# Designing a nanobody against a head-tail adaptor protein

The target is a head-tail adaptor protein from Eubacteriales, or possibly one domain of it.

Target sequence: MILDSGILTVFGRVDVSGGGNMPAYRPVKKHQGWYGKLAFETAPAYPTERREDVETSLRVRIHRNDAVTNYDFVILREADAPEDGDRRLEVTRAYHGTDDESGEEITDLTLREVEA

Its site spans the N-terminal segment, strands bearing Trp34, His63 and Arg77, and nearby acidic residues. The binder is a 122-residue nanobody, numbered sequentially rather than by an antibody scheme.

Starting nanobody: QVQLQESGGGSVQAGGSLKLSCAASGRISSKVNRGWFRQAPGQDREFVATIFRNGNILYADSVKGRFTISRDNAKNTGYLQMNSLKPEDTAVYYCAAKSRSSGTGPSGSDYWGQGTQVTVSS

A model of the two together, with the target as the first chain:
Amino acid sequence: MILDSGILTVFGRVDVSGGGNMPAYRPVKKHQGWYGKLAFETAPAYPTERREDVETSLRVRIHRNDAVTNYDFVILREADAPEDGDRRLEVTRAYHGTDDESGEEITDLTLREVEA
Amino acid sequence: QVQLQESGGGSVQAGGSLKLSCAASGRISSKVNRGWFRQAPGQDREFVATIFRNGNILYADSVKGRFTISRDNAKNTGYLQMNSLKPEDTAVYYCAAKSRSSGTGPSGSDYWGQGTQVTVSS
Repeated sequence: MILDSGILTVFGRVDVSGGGNMPAYRPVKKHQGWYGKLAFETAPAYPTERREDVETSLRVRIHRNDAVTNYDFVILREADAPEDGDRRLEVTRAYHGTDDESGEEITDLTLREVEA
Repeated sequence: QVQLQESGGGSVQAGGSLKLSCAASGRISSKVNRGWFRQAPGQDREFVATIFRNGNILYADSVKGRFTISRDNAKNTGYLQMNSLKPEDTAVYYCAAKSRSSGTGPSGSDYWGQGTQVTVSS
């Protein structure tokens, strides 16, 4: 497996209400490292998803990190377009396991850009 | 089996410079990602710089313009030139290299060095 598409940072959200702070979520870094792009899936992930949302999904692979969930968001910096800056995407699916063919311990993420 | 070893760390005054080296022992492909990460006390490890196997380079915004990553494939060594150092650059610096997978066997983790301390005093 080749993880040469860029640098990916995974942020969780921690409720920081109470203790004198206003109700809010604080991002908490869960993972930062190299990522690789996976082949696109064209089928809708959920019956209610719009076809455009499925077609704009990005799938990526990182080294296995079981703390990553589908409530997290990611920041990507792409290796071949660093001048485009960071991209923020939401994790819609997190799969943790062993790749059956290679035996590698992996976390695969389905990512979606937030629509305006 | 590959081992990475950092060198070149130390103490320096703000505004100073240091050059870190990361030598790989054993055979490592010249076409793998190499990177630098750092960890300050009580903080998560954070990305600093990487040079990808195709030669593309990324920097963290906090170091862009001040740090330069490079590699010497003949010496199997990566470098991080750190200029205009600030106290917030104080950390243990780790080098990493991507373990190359050919689709055989488990590849659980990248190779990591033991770390070298960089201390920047005001």

All structures and binding outcomes here are computed predictions, with no assay behind them. Each mutant is made from, and compared with, the current lead, initially the starting nanobody.

## CDR2 and the base of CDR3

Q: What happens with F52D in CDR2 and A96K in CDR3?

A: Predicted binding is far weaker. Binder Phe52 lay against target Asp4, Gly6, Trp34 and Ala79, and binder Ala96 against Trp34. The mutant cannot be placed reliably, so its contacts are unknown. Burying charges beside Trp34 is probably costly, but neither edit can be blamed alone.

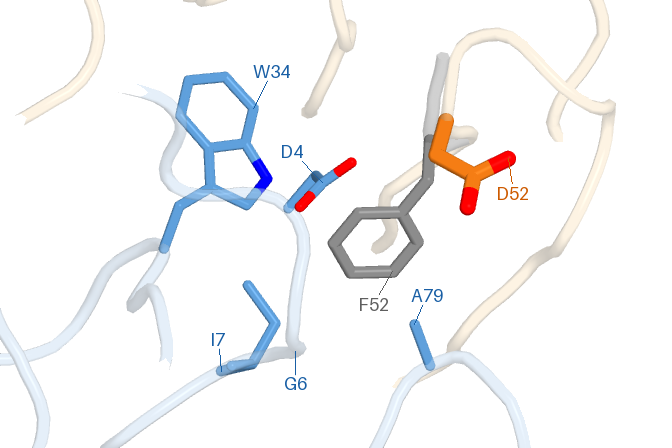
F52D laid onto the earlier pose near target Asp4, Trp34 and Ala79, with the old side chain gray, the new orange and target residues blue. Throughout, dashed lines are the polar contacts of just the one model drawn; the discussion ignores those that don't recur across predictions.

## The CDR3 loop and CDR1

Q: How does G105F, in the middle of CDR3, fare?

A: It is predicted to be neutral. The glycine had no consistent partner, and the new ring only grazes target Ser102, apparently finding little surface to cover.

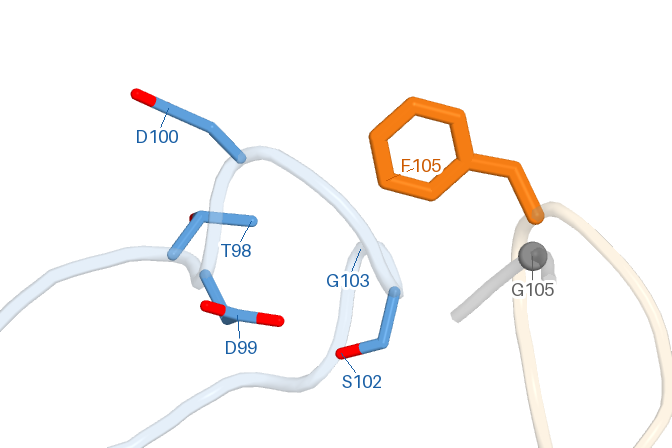
G105F near target Asp100 and Ser102.

Q: And G103T, in the same loop?

A: The ranking is essentially unchanged. The glycine brushed target Ser102, while threonine makes no lasting contact, so little seems to be at stake.

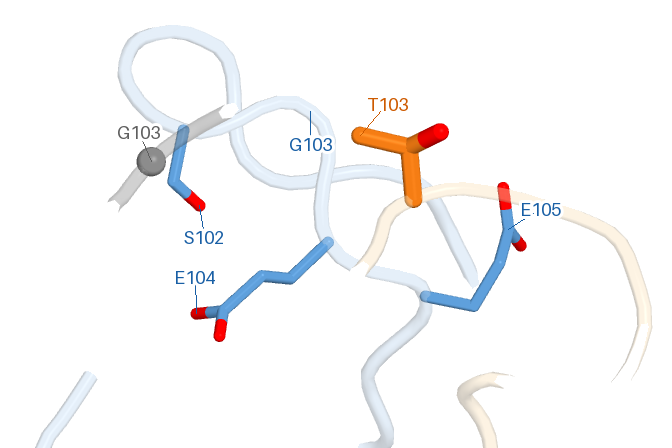
G103T, with the old binder laid onto the new pose, near target Ser102 and Glu104.

Q: What comes of R34K in CDR1 with S101T in CDR3?

A: The predicted effect is negligible. Binder Lys34 skims target Trp34, as arginine did. Thr101 trades serine's hydrogen bond to target Glu104 for a faint touch, and binder Arg53 loses its packing against target Asp4. Both edits are chemically conservative, which may explain the tolerance.

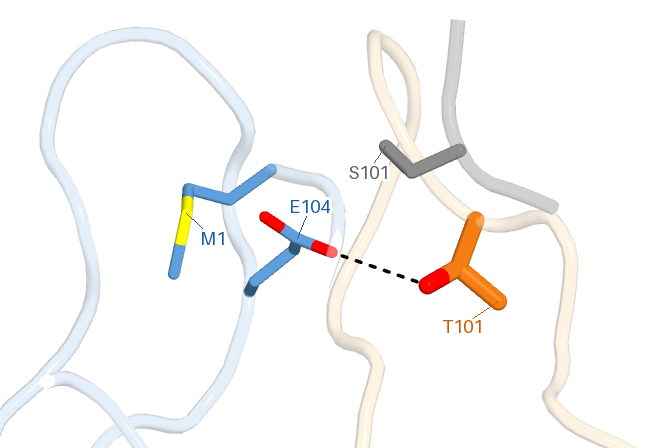
S101T beside target Met1 and Glu104.

Q: What if S101T is paired with N33P in CDR1?

A: This mutant ranks about level with the current lead. Pro33 keeps asparagine's contact with target Asp4 and Trp34 but cannot donate its hydrogen bond to the Leu3 backbone. Thr101 rests against target Glu104, while binder Lys98 gains a hydrogen bond to target His63. Gains and losses may cancel.

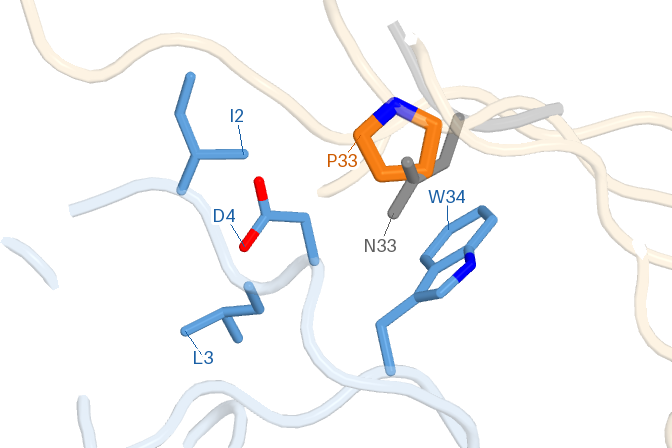
N33P beside target Leu3, Asp4 and Trp34.

## CDR3 near target His63 and Glu104

Q: What does D110E, near the end of CDR3, do?

A: Predicted binding is stronger, and this mutant becomes the current lead. Aspartate touched target Trp34 and His63 and hydrogen-bonded to the histidine, whereas glutamate simply lies against His63. The contacts do not explain the gain, though the longer side chain might place its charge more comfortably.

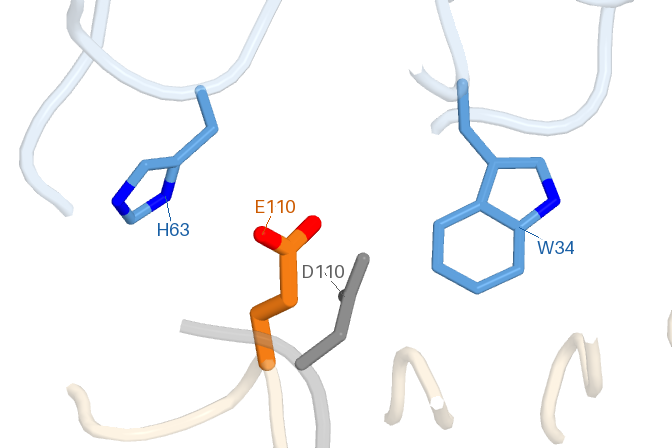
D110E with target Trp34 and His63.

Q: How does K98W in CDR3 compare?

A: It underperforms in silico. Lysine touched target Leu3 and Trp34 and formed a salt bridge with Glu104. Tryptophan extends the contact to Met1 and Ile2 but loses the bridge. Its bulk may suit this spot poorly, despite the added nonpolar contact.

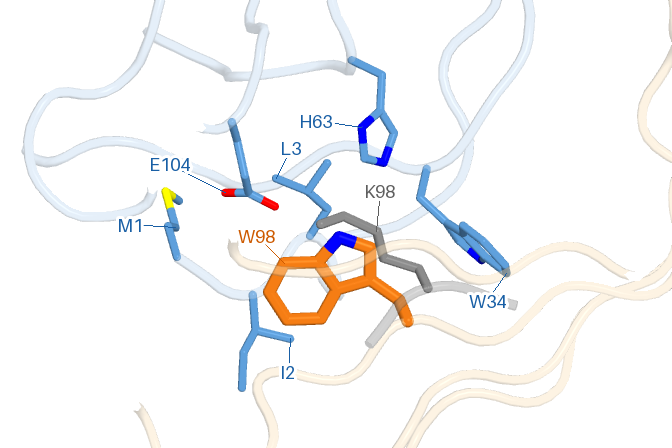
K98W among target Met1, Ile2, Leu3, Trp34 and Glu104.

Q: What follows from E110N in CDR3?

A: The predicted effect is negative, so Glu110 stays. Asparagine recovers the contact with target Trp34 and the His63 hydrogen bond that aspartate had. Both shorter residues rank below glutamate, suggesting that length, perhaps together with charge, matters more than that bond.

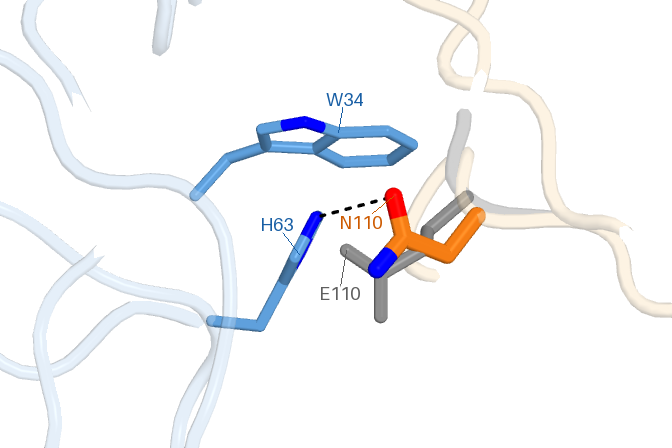
E110N with target Trp34 and His63.

Q: What about S101F in CDR3?

A: Predicted binding is about the same. Serine lay against target Glu104, and phenylalanine finds no regular partner. As with threonine earlier, the position appears to contribute little.

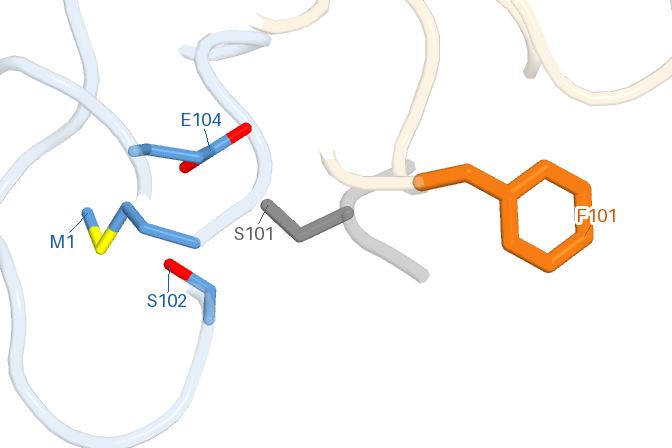
S101F near target Met1, Ser102 and Glu104.

## CDR2 and the middle of CDR3

Q: How does N54R in CDR2 fare?

A: It outperforms in silico and is carried forward. Asparagine had no stable contact, whereas arginine forms salt bridges with target Asp4 and Asp80 and hydrogen-bonds to the Asp4 backbone. A long, positive side chain plausibly complements this acidic rim.

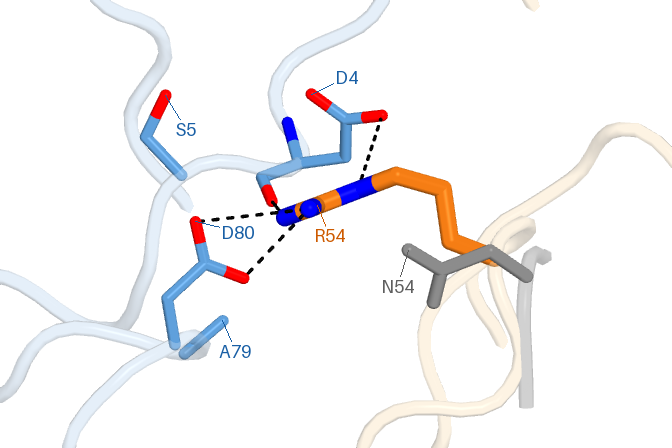
N54R with target Asp4 and Asp80.

Q: What is the effect of F52Y in CDR2?

A: It is predicted to be strongly deleterious. Tyrosine keeps the ring's contacts with target Asp4, Gly6, Trp34 and Ala79 and adds a hydrogen bond to the Gly6 backbone. However, binder Arg54 loses its bonds to Asp4, and binder Leu58 loses touch with target Glu78. The pocket may be too snug to take a hydroxyl without disturbing its neighbours.

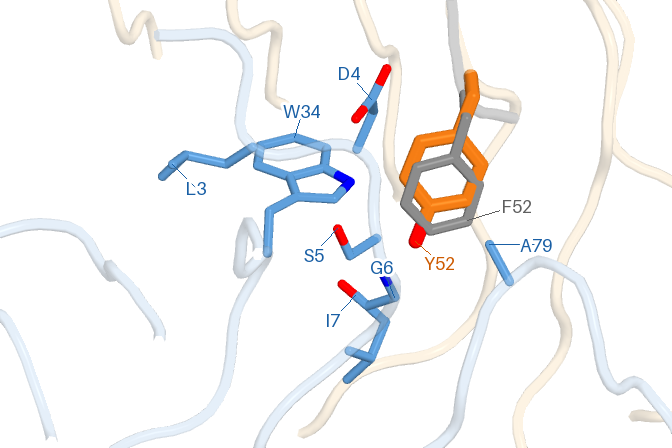
F52Y among target Asp4, Gly6, Trp34 and Ala79.

Q: What does G105S do in CDR3?

A: The ranking holds roughly steady. Glycine grazed target Glu105, and serine has no persistent contact. Like phenylalanine before it, serine suggests that this position is peripheral.

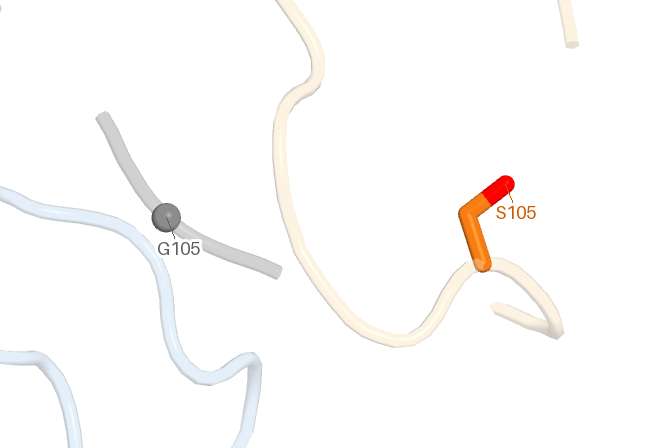
G105S, with the old binder laid onto the new pose and no target residue close enough to draw.

Q: What if F52Y is combined with P106S in CDR3?

A: The mutant ranks far lower. Tyr52 again bonds to the backbone of target Gly6, and binder Asn56 loses its hydrogen bond to target Asp80. Ser106 gives up proline's faint contacts with target His63 and Glu105. Since F52Y alone also caused a large drop, it is the likely cause.

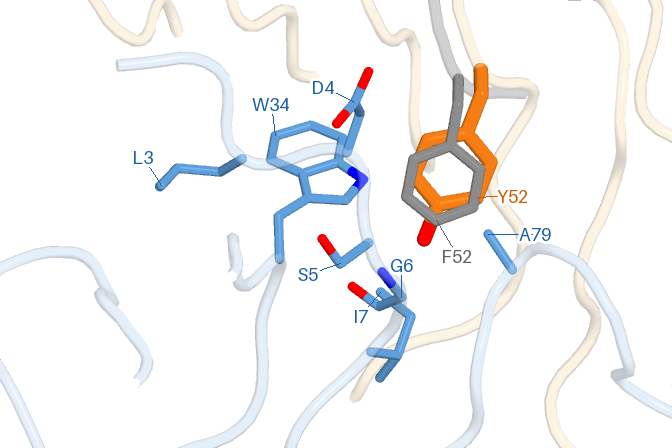
F52Y in the double mutant, with target Asp4, Gly6, Trp34 and Ala79.

## Around target Trp34

Q: What happens with N33P in CDR1 and K98P in CDR3?

A: The pair is predicted to be beneficial and gives the new current lead. Pro33 touches target Asp4 and Trp34, giving up the hydrogen bond to Leu3. Pro98 keeps contact with Trp34, loses lysine's salt bridge to Glu104 and gains a backbone hydrogen bond to His63. Binder Thr50 now also lies against Trp34, while Arg54 loses its bonds to Asp4.

Compact, rigid prolines may hold the loops in a suitable shape around the target's tryptophan. N33P was neutral alongside S101T, but K98P is untested alone, so the credit belongs to the pair.

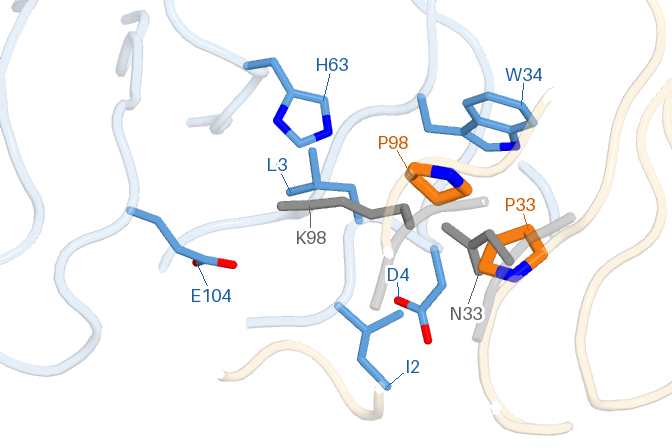
N33P and K98P near target Asp4, Trp34 and His63.

## Facing target Ile7, Arg77 and Ser102

Q: How do F52V and L58Q, both in CDR2, compare?

A: Predicted binding is weaker. Val52 still reaches target Asp4 and Ala79 but no longer Gly6 or Trp34. Leu58 covered target Gly6, Ile7, Arg77, Glu78, Ala79 and Pro82, whereas glutamine touches Gly6 and Arg77 and hydrogen-bonds to the backbone of Ile7 and Arg77. These bonds apparently do not repay the lost nonpolar contact, though each edit's share is unknown.

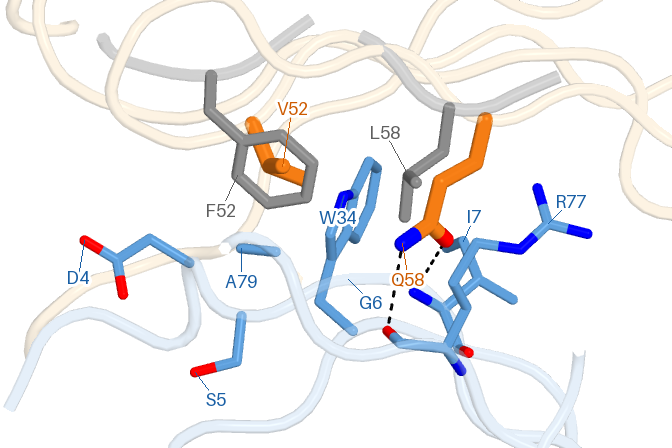
L58Q and F52V with target Gly6, Ile7, Trp34, Arg77 and Ala79.

Q: And L58F, in CDR2?

A: It ranks lower. Of leucine's target partners, phenylalanine retains only Ile7 and Arg77. The nanobody shifts, and framework residues Arg45 and Phe47 lose backbone hydrogen bonds to target Lys29 and Gln32. Leucine's branched shape seems to matter as well as its hydrophobicity.

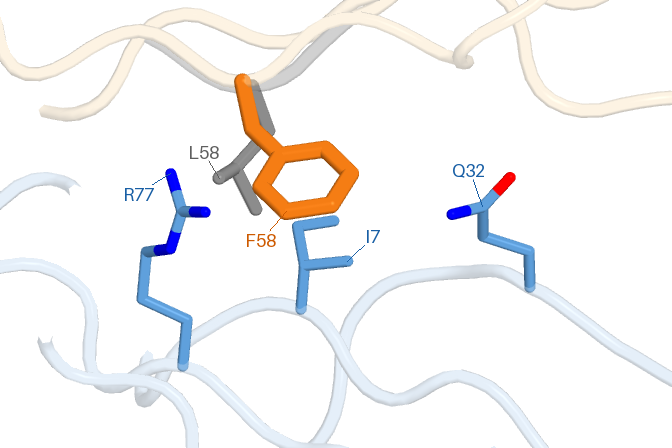
L58F, with the old binder laid onto the new pose, near target Ile7, Gln32 and Arg77.

Q: What does P106S in CDR3 do by itself?

A: The predicted effect is neutral, and the current lead stays. Neither proline nor serine holds a contact here, consistent with F52Y driving the earlier double mutant's drop.

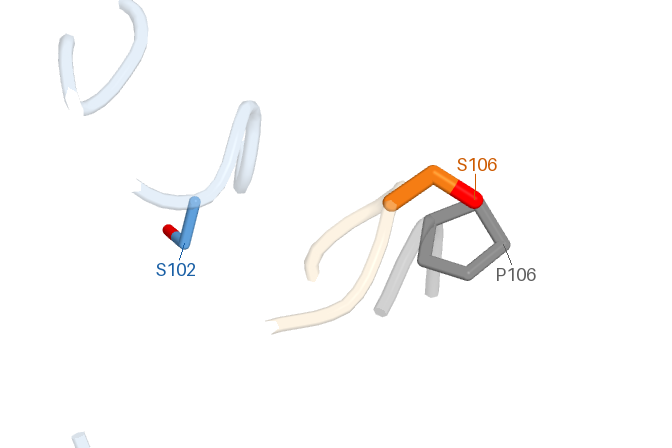
P106S near target Ser102.

## What this target wants

The best design carries D110E, N54R, N33P and K98P. It ranks far higher than the start, with a confidently predicted interface.

Final nanobody: QVQLQESGGGSVQAGGSLKLSCAASGRISSKVPRGWFRQAPGQDREFVATIFRRGNILYADSVKGRFTISRDNAKNTGYLQMNSLKPEDTAVYYCAAPSRSSGTGPSGSEYWGQGTQVTVSS

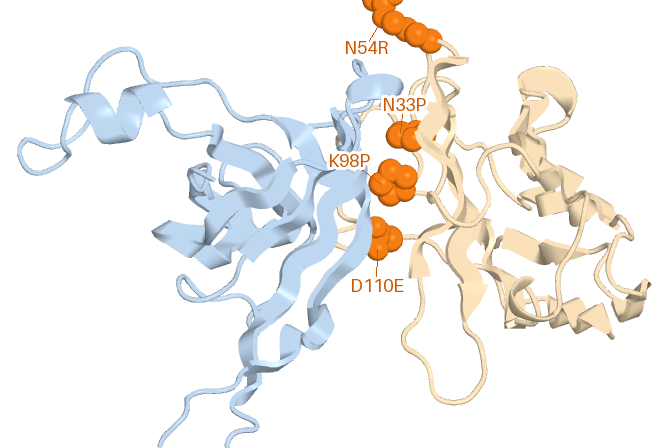
The final complex, with the target pale blue, the binder pale orange and side chains that differ from the start as orange spheres.

The predictions favor a close, largely nonpolar fit around target Trp34, supplied by binder Pro33, Phe37, Thr50, Phe52, Ala96 and Pro98. Binder Phe47 and Leu58 cover target Ile7, with Leu58 also spanning Arg77 to Ala79 and Pro82. At the edges, binder Asp61 pairs with target Arg77, and Asn56 bonds to Ala79 and Asp80.

They also favor glutamate at binder position 110, beside target His63, and arginine at 54, near the acidic rim, although Arg54 holds no steady contact in the final model. Binder positions 101, 103, 105 and 106 tolerate the edits tried without gaining from them.

The models argue against tyrosine at binder position 52, phenylalanine at 58, tryptophan at 98 and shorter residues at 110, as well as the pairs F52D with A96K and F52V with L58Q. On this surface, predicted binding seems to depend more on side-chain fit than on extra hydrogen bonds.